Researcher: The target is 8-oxo-dGTP diphosphatase from Chlorobiaceae: MTHLAEQARFIIDFIIIFSALTTSYHIGNVVCAIIEREGRFLIARRPLGKHLARKWEFPGSKVETGESEAEALERELIEELGVRMEIVERLMPVEHCYADRSLRLIAFHCRIAAGAPNAGEHEELRWIDIGEADDYDFPEADLPILAEYRQKIAASVQSLPGKRRGTA

The starting nanobody, numbered sequentially along the chain, is: EVQLVESGGGLVQAGGSLRLSCAASGSSVSDYNVGWYRQAPGKQRVVVASIFTSGRTAYSNSVKGRFTISRDNAKNTVYLQMNSLKPEDTAVYYCWLYREGRPDYWGQGTQVTVSS

Modelled complex:
Amino acid sequence: MTHLAEQARFIIDFIIIFSALTTSYHIGNVVCAIIEREGRFLIARRPLGKHLARKWEFPGSKVETGESEAEALERELIEELGVRMEIVERLMPVEHCYADRSLRLIAFHCRIAAGAPNAGEHEELRWIDIGEADDYDFPEADLPILAEYRQKIAASVQSLPGKRRGTA
Amino acid sequence: EVQLVESGGGLVQAGGSLRLSCAASGSSVSDYNVGWYRQAPGKQRVVVASIFTSGRTAYSNSVKGRFTISRDNAKNTVYLQMNSLKPEDTAVYYCWLYREGRPDYWGQGTQVTVSS
Repeated sequence: MTHLAEQARFIIDFIIIFSALTTSYHIGNVVCAIIEREGRFLIARRPLGKHLARKWEFPGSKVETGESEAEALERELIEELGVRMEIVERLMPVEHCYADRSLRLIAFHCRIAAGAPNAGEHEELRWIDIGEADDYDFPEADLPILAEYRQKIAASVQSLPGKRRGTA
Repeated sequence: EVQLVESGGGLVQAGGSLRLSCAASGSSVSDYNVGWYRQAPGKQRVVVASIFTSGRTAYSNSVKGRFTISRDNAKNTVYLQMNSLKPEDTAVYYCWLYREGRPDYWGQGTQVTVSS
């Protein structure tokens, strides 16, 4: 309850700040995947001729009408990478405003359940460690997602080396 | 025991069509997402199409517009209609059932060979 109330306040505060800014239009909900494998995660380089060309990104897609967030994500990963994923956790939604558009971005921590990633339409795929993330040029909307994921990984490392989990 | 039997593969000339079938027993296909993946010699397997429990479909970009996945719940069978076939589509094709919180099941596969 307290955690949910804090998440709701964060979202409300973000929306209030967003509403004070002039935006061209909201493109809707976008989902993306942090695909983790053995402590590293997958990034993809955006192709030339696309918005934010040559930046690195998490694979993702706009949620279509009548589509759930999970369906949109699985569709994108099949379309672009040829993989099936398993969702581990849904991260905190991010509202972001660019000069000519805004969006609500929802990241999912995922693992590959089947297939091997293929670059497809991206220029390059790369598996990186979170400590390498600062070496890459990410879109502004992805930065809060990286920050949340970094904290998640840091909490996991701190709890593993010297702690035992009780069975309950 | 869940079993999947693929059929409908074979040799076809480029530009041709094939329809693959995946007959399931031991469980209902309506309870699972159903996918097709393929594996060419010396290559990693790739998911090419899925039909979700909702009825929505997804296709890899390499086959979108050429392949159509469908499900016939009464026959407990999933189909992959493959049109405008290319030599690059040559592979063993496997159907599989998957759903969060359940084991995956897959068949033995059916060979598709597309000659130029």

Modeller: All structures and binding effects here are computed, not measured.

Researcher: What does N33L+Y59L do to the nanobody?

Modeller: Predicted binding is much weaker, with no reliable pose. N33 in CDR1 only grazes target E74, and Y59 in CDR2 grazes target I78 and E79. Such light contacts leave the loss unexplained.

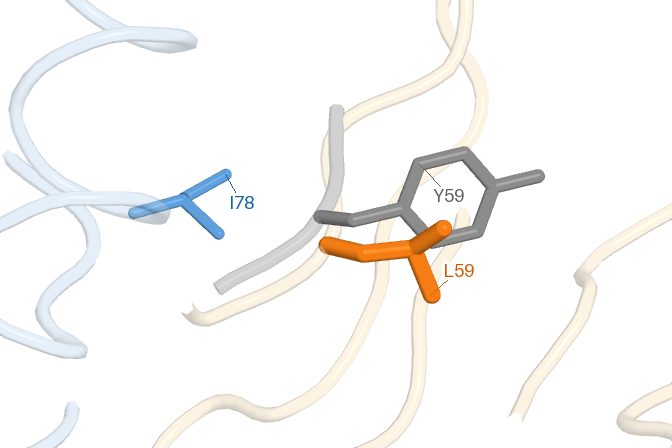
Y59L is shown near target I78, with the old side chain gray, the new one orange and the target blue. In every panel, a dashed line is a polar contact in that particular model; the discussion ignores those that don't recur across predictions.

Researcher: And S50G+F52Y+R56Y+D104K?

Modeller: This is predicted to weaken binding greatly, leaving the pose uncertain. In CDR2, S50 brushes target I78, F52 rests on target E74, and R56 forms salt bridges with target E64 and E67. In CDR3, D104 pairs with target R84. Tyrosine removes R56's charge and lysine would face a like charge, so both probably hurt.

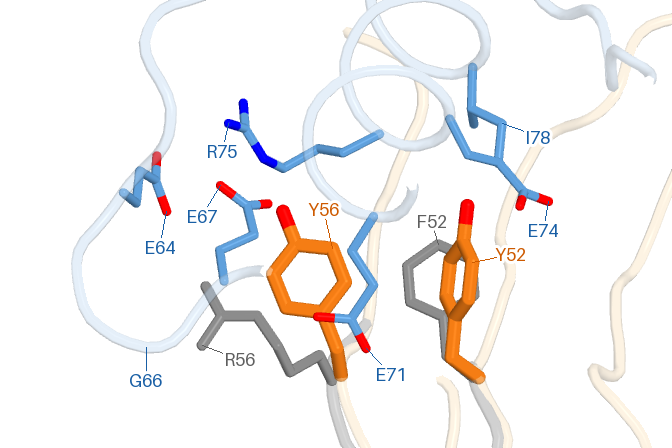
R56Y and F52Y are overlaid on the earlier pose near target E64, E67 and E74.

Researcher: What about S28T+D104E?

Modeller: Predicted binding is stronger, and this becomes the working design. Position 28 in CDR1 makes no lasting contact either way, while E104 keeps the salt bridge to target R84. Glutamate's longer reach may help, though the contacts show no clear cause.

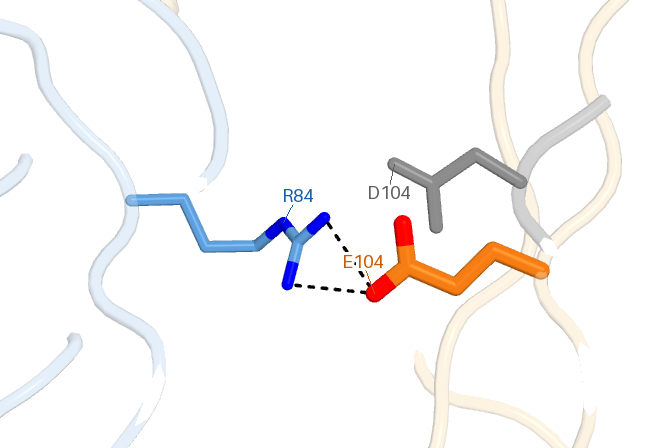
D104E is shown beside target R84.

Researcher: How does S50G+R56W+A58G+Y98F compare with that?

Modeller: It is predicted to weaken binding sharply, and no dependable pose emerges. Tryptophan cannot reproduce R56's salt bridges. A58 in CDR2 sits against target R75 and I78, and Y98 in CDR3 against target E74 and R84. The glycines may also loosen CDR2.

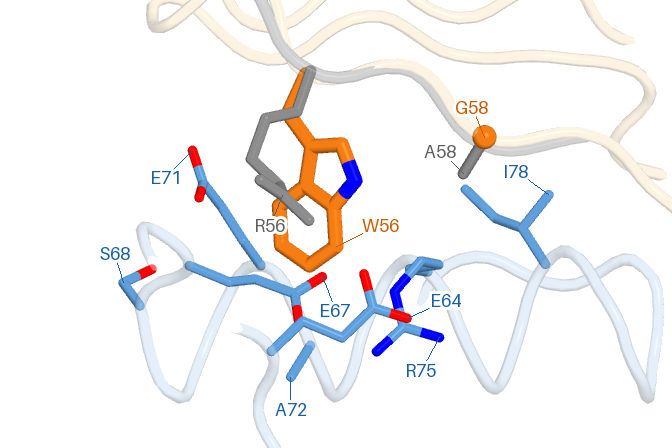
R56W and A58G are overlaid on the earlier pose near target E64, E67, R75 and I78.

Researcher: Suppose the design carries R56P+Y59S+Y98Q.

Modeller: Predicted binding is far weaker, without a settled pose. Proline cannot supply R56's salt bridges or its side-chain hydrogen bonding near target T65. Glutamine removes the ring lying on target E74 and R84. Either could matter more than Y59's glancing contact.

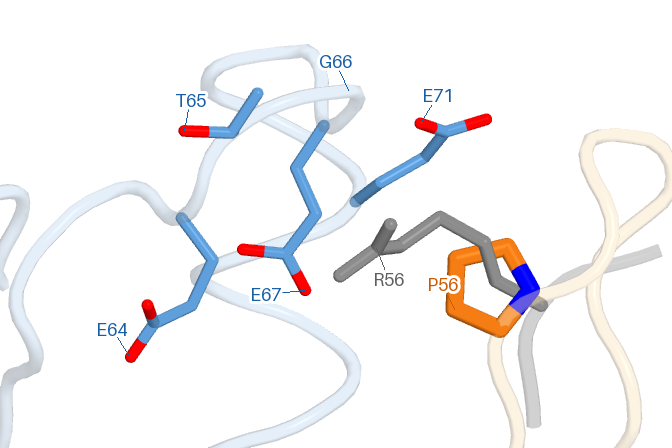
R56P is shown near target E64, T65 and E67.

Researcher: What happens with F52L+R56S+A58P+Y98H?

Modeller: The set is predicted to weaken binding severely, and placement is unreliable. Leucine replaces the flat ring against target E71 and E74, serine drops R56's charge, proline constrains the backbone facing the target helix, and histidine shrinks the ring at 98. Their effects cannot be separated.

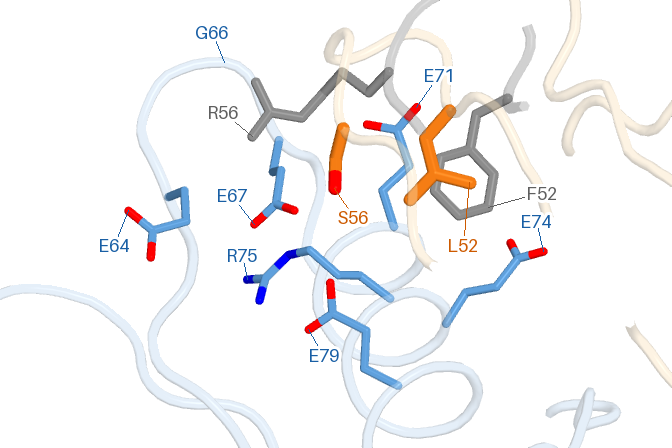
R56S and F52L are shown near target E64, E67, E71 and E74.

Researcher: And V29I+R99Q+E100W?

Modeller: These replacements are predicted to strengthen binding and join the working design. None of the old residues has a persistent contact, nor do I29 in CDR1 and Q99 in CDR3. W100, however, lies against target I87 and F108, plausibly burying hydrophobic surface. Framework Y37 gains packing on target R84, while framework V47 and N61 lose backbone hydrogen bonds to target G82 and E79.

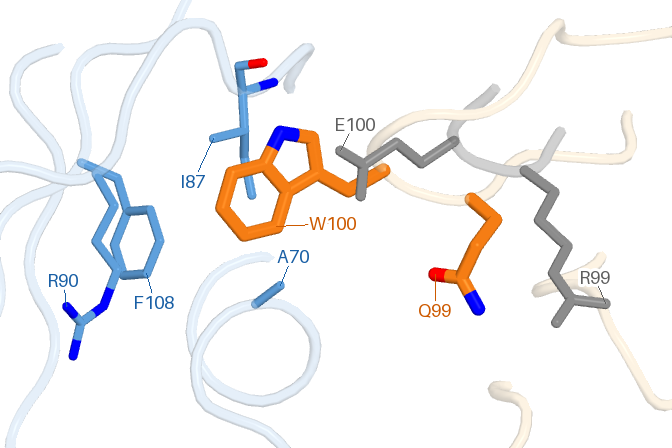
E100W and R99Q are shown with target I87, R90 and F108.

Researcher: What does S54L+Y98S do?

Modeller: Predicted binding is much weaker. S54 in CDR2 trades its hydrogen bond to target E71 for leucine packing on target G66, although neighbouring T53 picks up E71. S98 hydrogen-bonds to target R84 but gives up the ring's packing, and R56 loses target E64 and T65. The new contacts apparently cannot compensate.

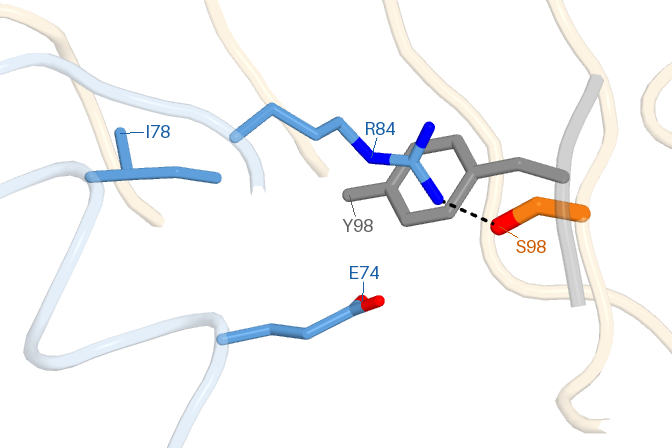
Y98S is shown with target E74, I78 and R84.

Researcher: How about F52K+W100M?

Modeller: That pair is predicted to weaken binding greatly, with no trustworthy pose. F52 now covers target E71, E74 and R75. Lysine might seem suited to those glutamates, but it lacks a flat face, as does methionine in place of W100 against target I87 and F108.

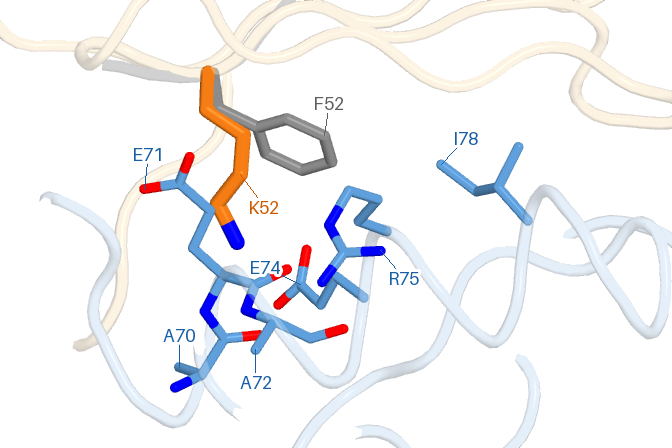
F52K is overlaid on the earlier pose near target E71, E74 and R75.

Researcher: And R56Y+W100L?

Modeller: Here predicted binding is far weaker. Y56 lies against target E64 and E67 and still hydrogen-bonds to the target T65 backbone, but the salt bridges disappear. L100 only skims target I87 and misses F108. Both charge and hydrophobic coverage probably count.

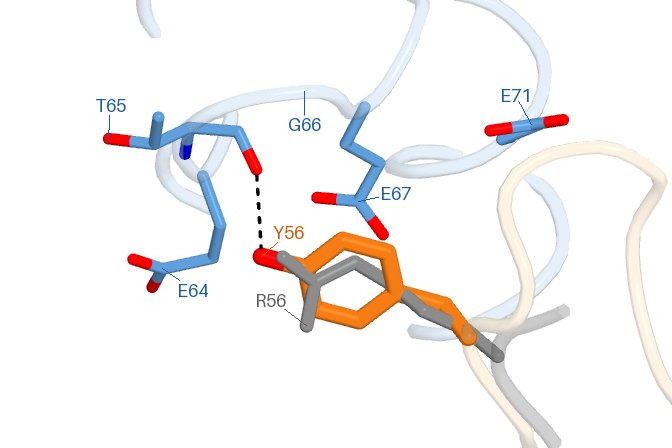
R56Y is shown with target E64, T65 and E67.

Researcher: What comes of N33S+V34T+T57A+W96Y?

Modeller: Predicted binding is stronger, so this is now the working design. S33 gains a hydrogen bond to target E74, and Y96 in CDR3 settles against target R84, which W96 had come to touch only lightly. Position 34 in CDR1 stays off the target, and 57 in CDR2 remains marginal. Y98 adds packing on target E86 and a hydrogen bond to the target I87 backbone, while W100 reaches target R90. The smaller residues may permit a closer fit, but none earns the credit alone.

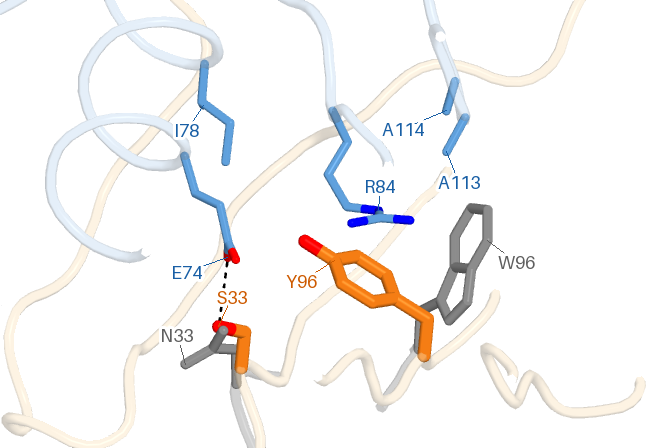
W96Y and N33S are shown with target E74 and R84.

Researcher: What about F52Q+Y96T?

Modeller: It is predicted to weaken binding heavily, leaving no convincing pose. Rings disappear from the target helix at E71, E74 and R75, and from target R84. Long charged side chains offer surfaces for packing, which these smaller polar residues probably cover poorly.

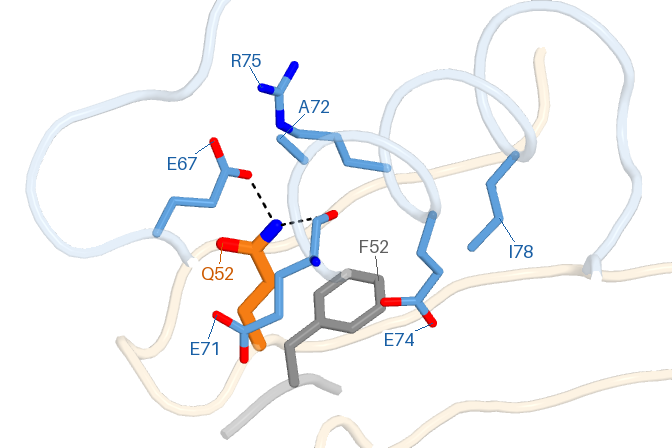
F52Q is shown near target E71, E74 and R75.

Researcher: And S50G+Y59R+Y96T?

Modeller: Predicted binding is much weaker, with the pose in doubt. S50 and Y59 only brush the target around I78, so losing Y96's ring against target R84 is the most evident cost. Glycine and arginine could also disturb CDR2.

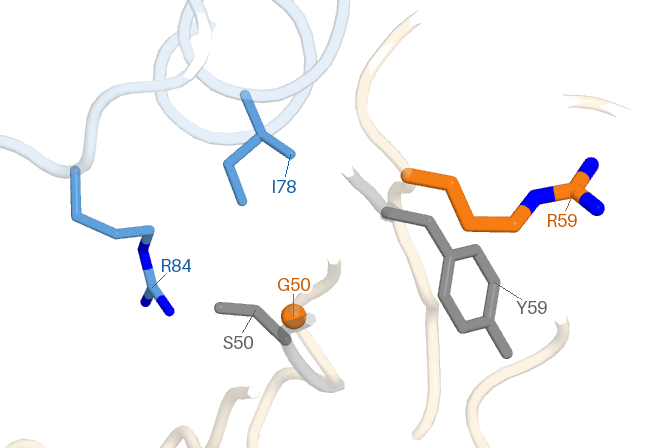
Y59R and S50G are shown with target I78 and R84.

Researcher: How does Y98E+E104Q fare?

Modeller: The pair is predicted to weaken binding greatly. The pose shifts, and E98 forms a salt bridge with target R84 but sits near the like charge of target E74. Tyrosine's packing and its hydrogen bond to the target I87 backbone are gone. Neutral Q104 lets go of R84, so the salt bridge has merely moved, probably at the price of repulsion.

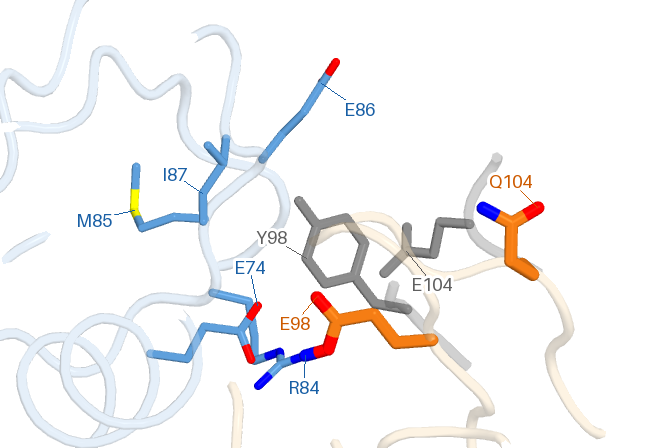
Y98E and E104Q are shown with target E74, R84, E86 and I87.

Researcher: What about T53I+A58Q+Y59F, all in CDR2?

Modeller: Predicted binding is far weaker, and no firm pose appears. T53 and Y59 make only glancing contacts, whereas A58 nestles against target R75, I78 and E79. Glutamine may be too large there.

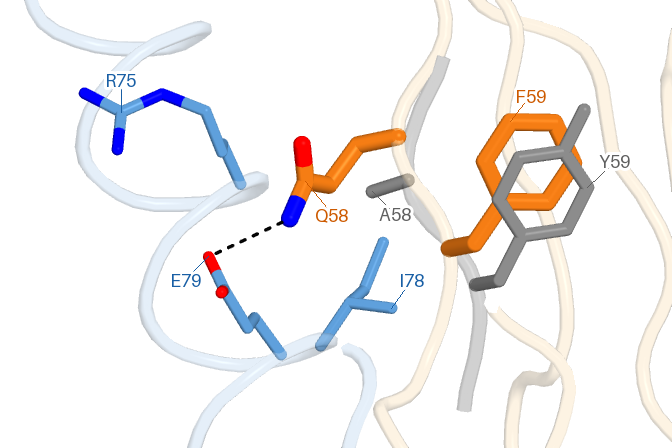
A58Q and Y59F are shown near target R75, I78 and E79.

Researcher: And T34V+A57T+W100P?

Modeller: This is predicted to weaken binding substantially. The restored V34 and T57 hold no lasting contact, and P100 abandons target I87, R90 and F108. S33 also loses its hydrogen bond to target E74. Framework K64 gains a salt bridge to target E79, apparently too little to make up the difference.

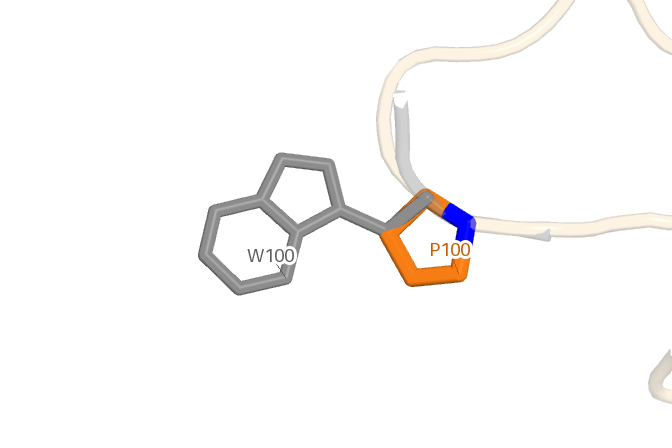
W100P is shown with the old binder overlaid on the new pose and no target residue close enough to draw.

Researcher: What does A57T+Y96W+W100Q+E104D do?

Modeller: Predicted binding is much weaker, and the pose moves. T57 stays peripheral, while W96 and D104 still engage target R84. Q100 hydrogen-bonds to the target I87 backbone, probably a poor substitute for tryptophan's broad packing. S33 also loses target E74, and Y37 loses target R84.

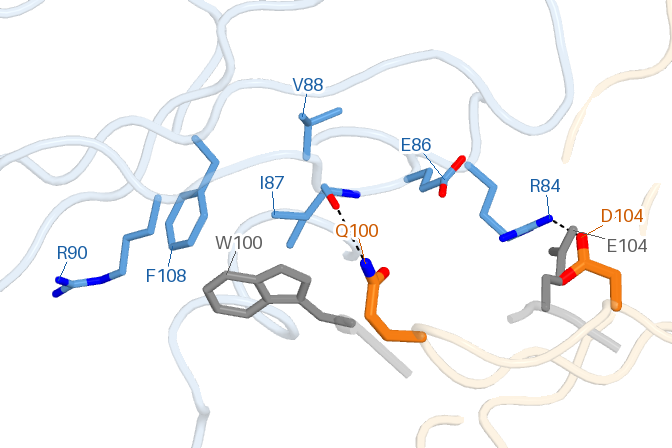
W100Q and E104D are shown with target R84, I87, R90 and F108.

Researcher: And R56Q+A58S+Y98F?

Modeller: These are predicted to weaken binding sharply, with no reliable placement. R56 now pairs with target E67 and E71, despite the like charge of target R75 nearby, and glutamine cannot form those salt bridges. Serine adds polarity beside target I78. Phenylalanine keeps the ring at 98 but lacks the hydroxyl that presumably bonds to the target I87 backbone.

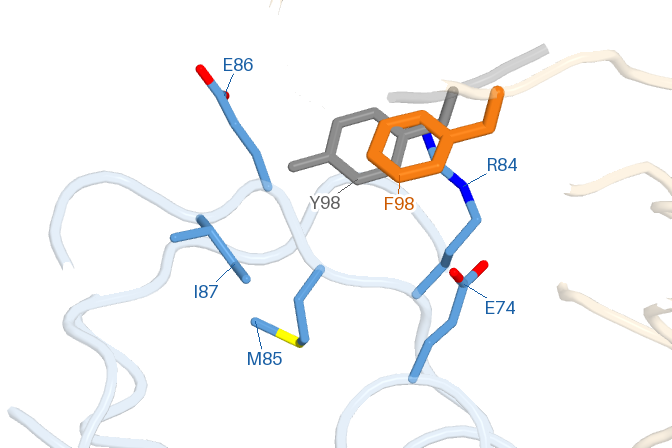
Y98F is shown with target E74, R84, E86 and I87.

Researcher: Which design is best overall?

Modeller: The working design, combining S28T+D104E, V29I+R99Q+E100W and N33S+V34T+T57A+W96Y. Its predicted binding is much stronger than the start's, and its modelled interface is confident.

Its sequence is: EVQLVESGGGLVQAGGSLRLSCAASGSTISDYSTGWYRQAPGKQRVVVASIFTSGRAAYSNSVKGRFTISRDNAKNTVYLQMNSLKPEDTAVYYCYLYQWGRPEYWGQGTQVTVSS

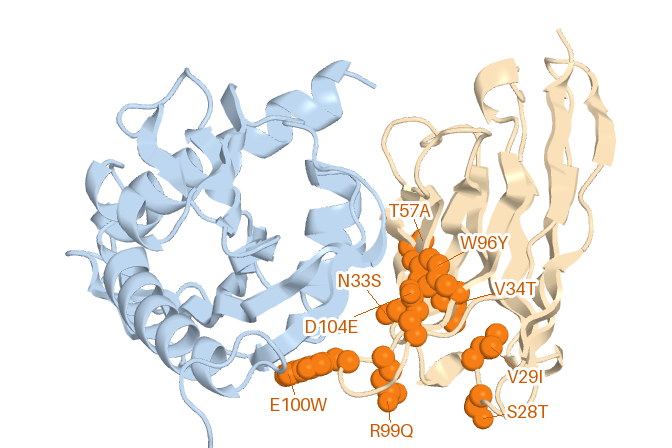
The final complex shows the target in pale blue, the binder in pale orange and the changed side chains as orange spheres.

Researcher: What does this target want from a binder?

Modeller: Along the target helix and its preceding loop, the predictions favor a positive R56 facing target E67 and E71, an aromatic F52 over target E71, E74 and R75, and a compact A58 against target I78. Small hydroxyl-bearing S33 and S54 hydrogen-bond to target E74 and E71.

On the target strands, they favor surrounding target R84 with the binder's Y37, V47, Y96, Y98 and negative E104. Y98 also reaches the target I87 backbone, and the broad W100 covers target I87, R90 and F108.

They disfavor removing the charges at 56 and 104, shrinking the rings at 52, 96, 98 and 100, enlarging 58, or placing an acid near target E74. Since every design combines replacements, these preferences for individual positions remain inferences.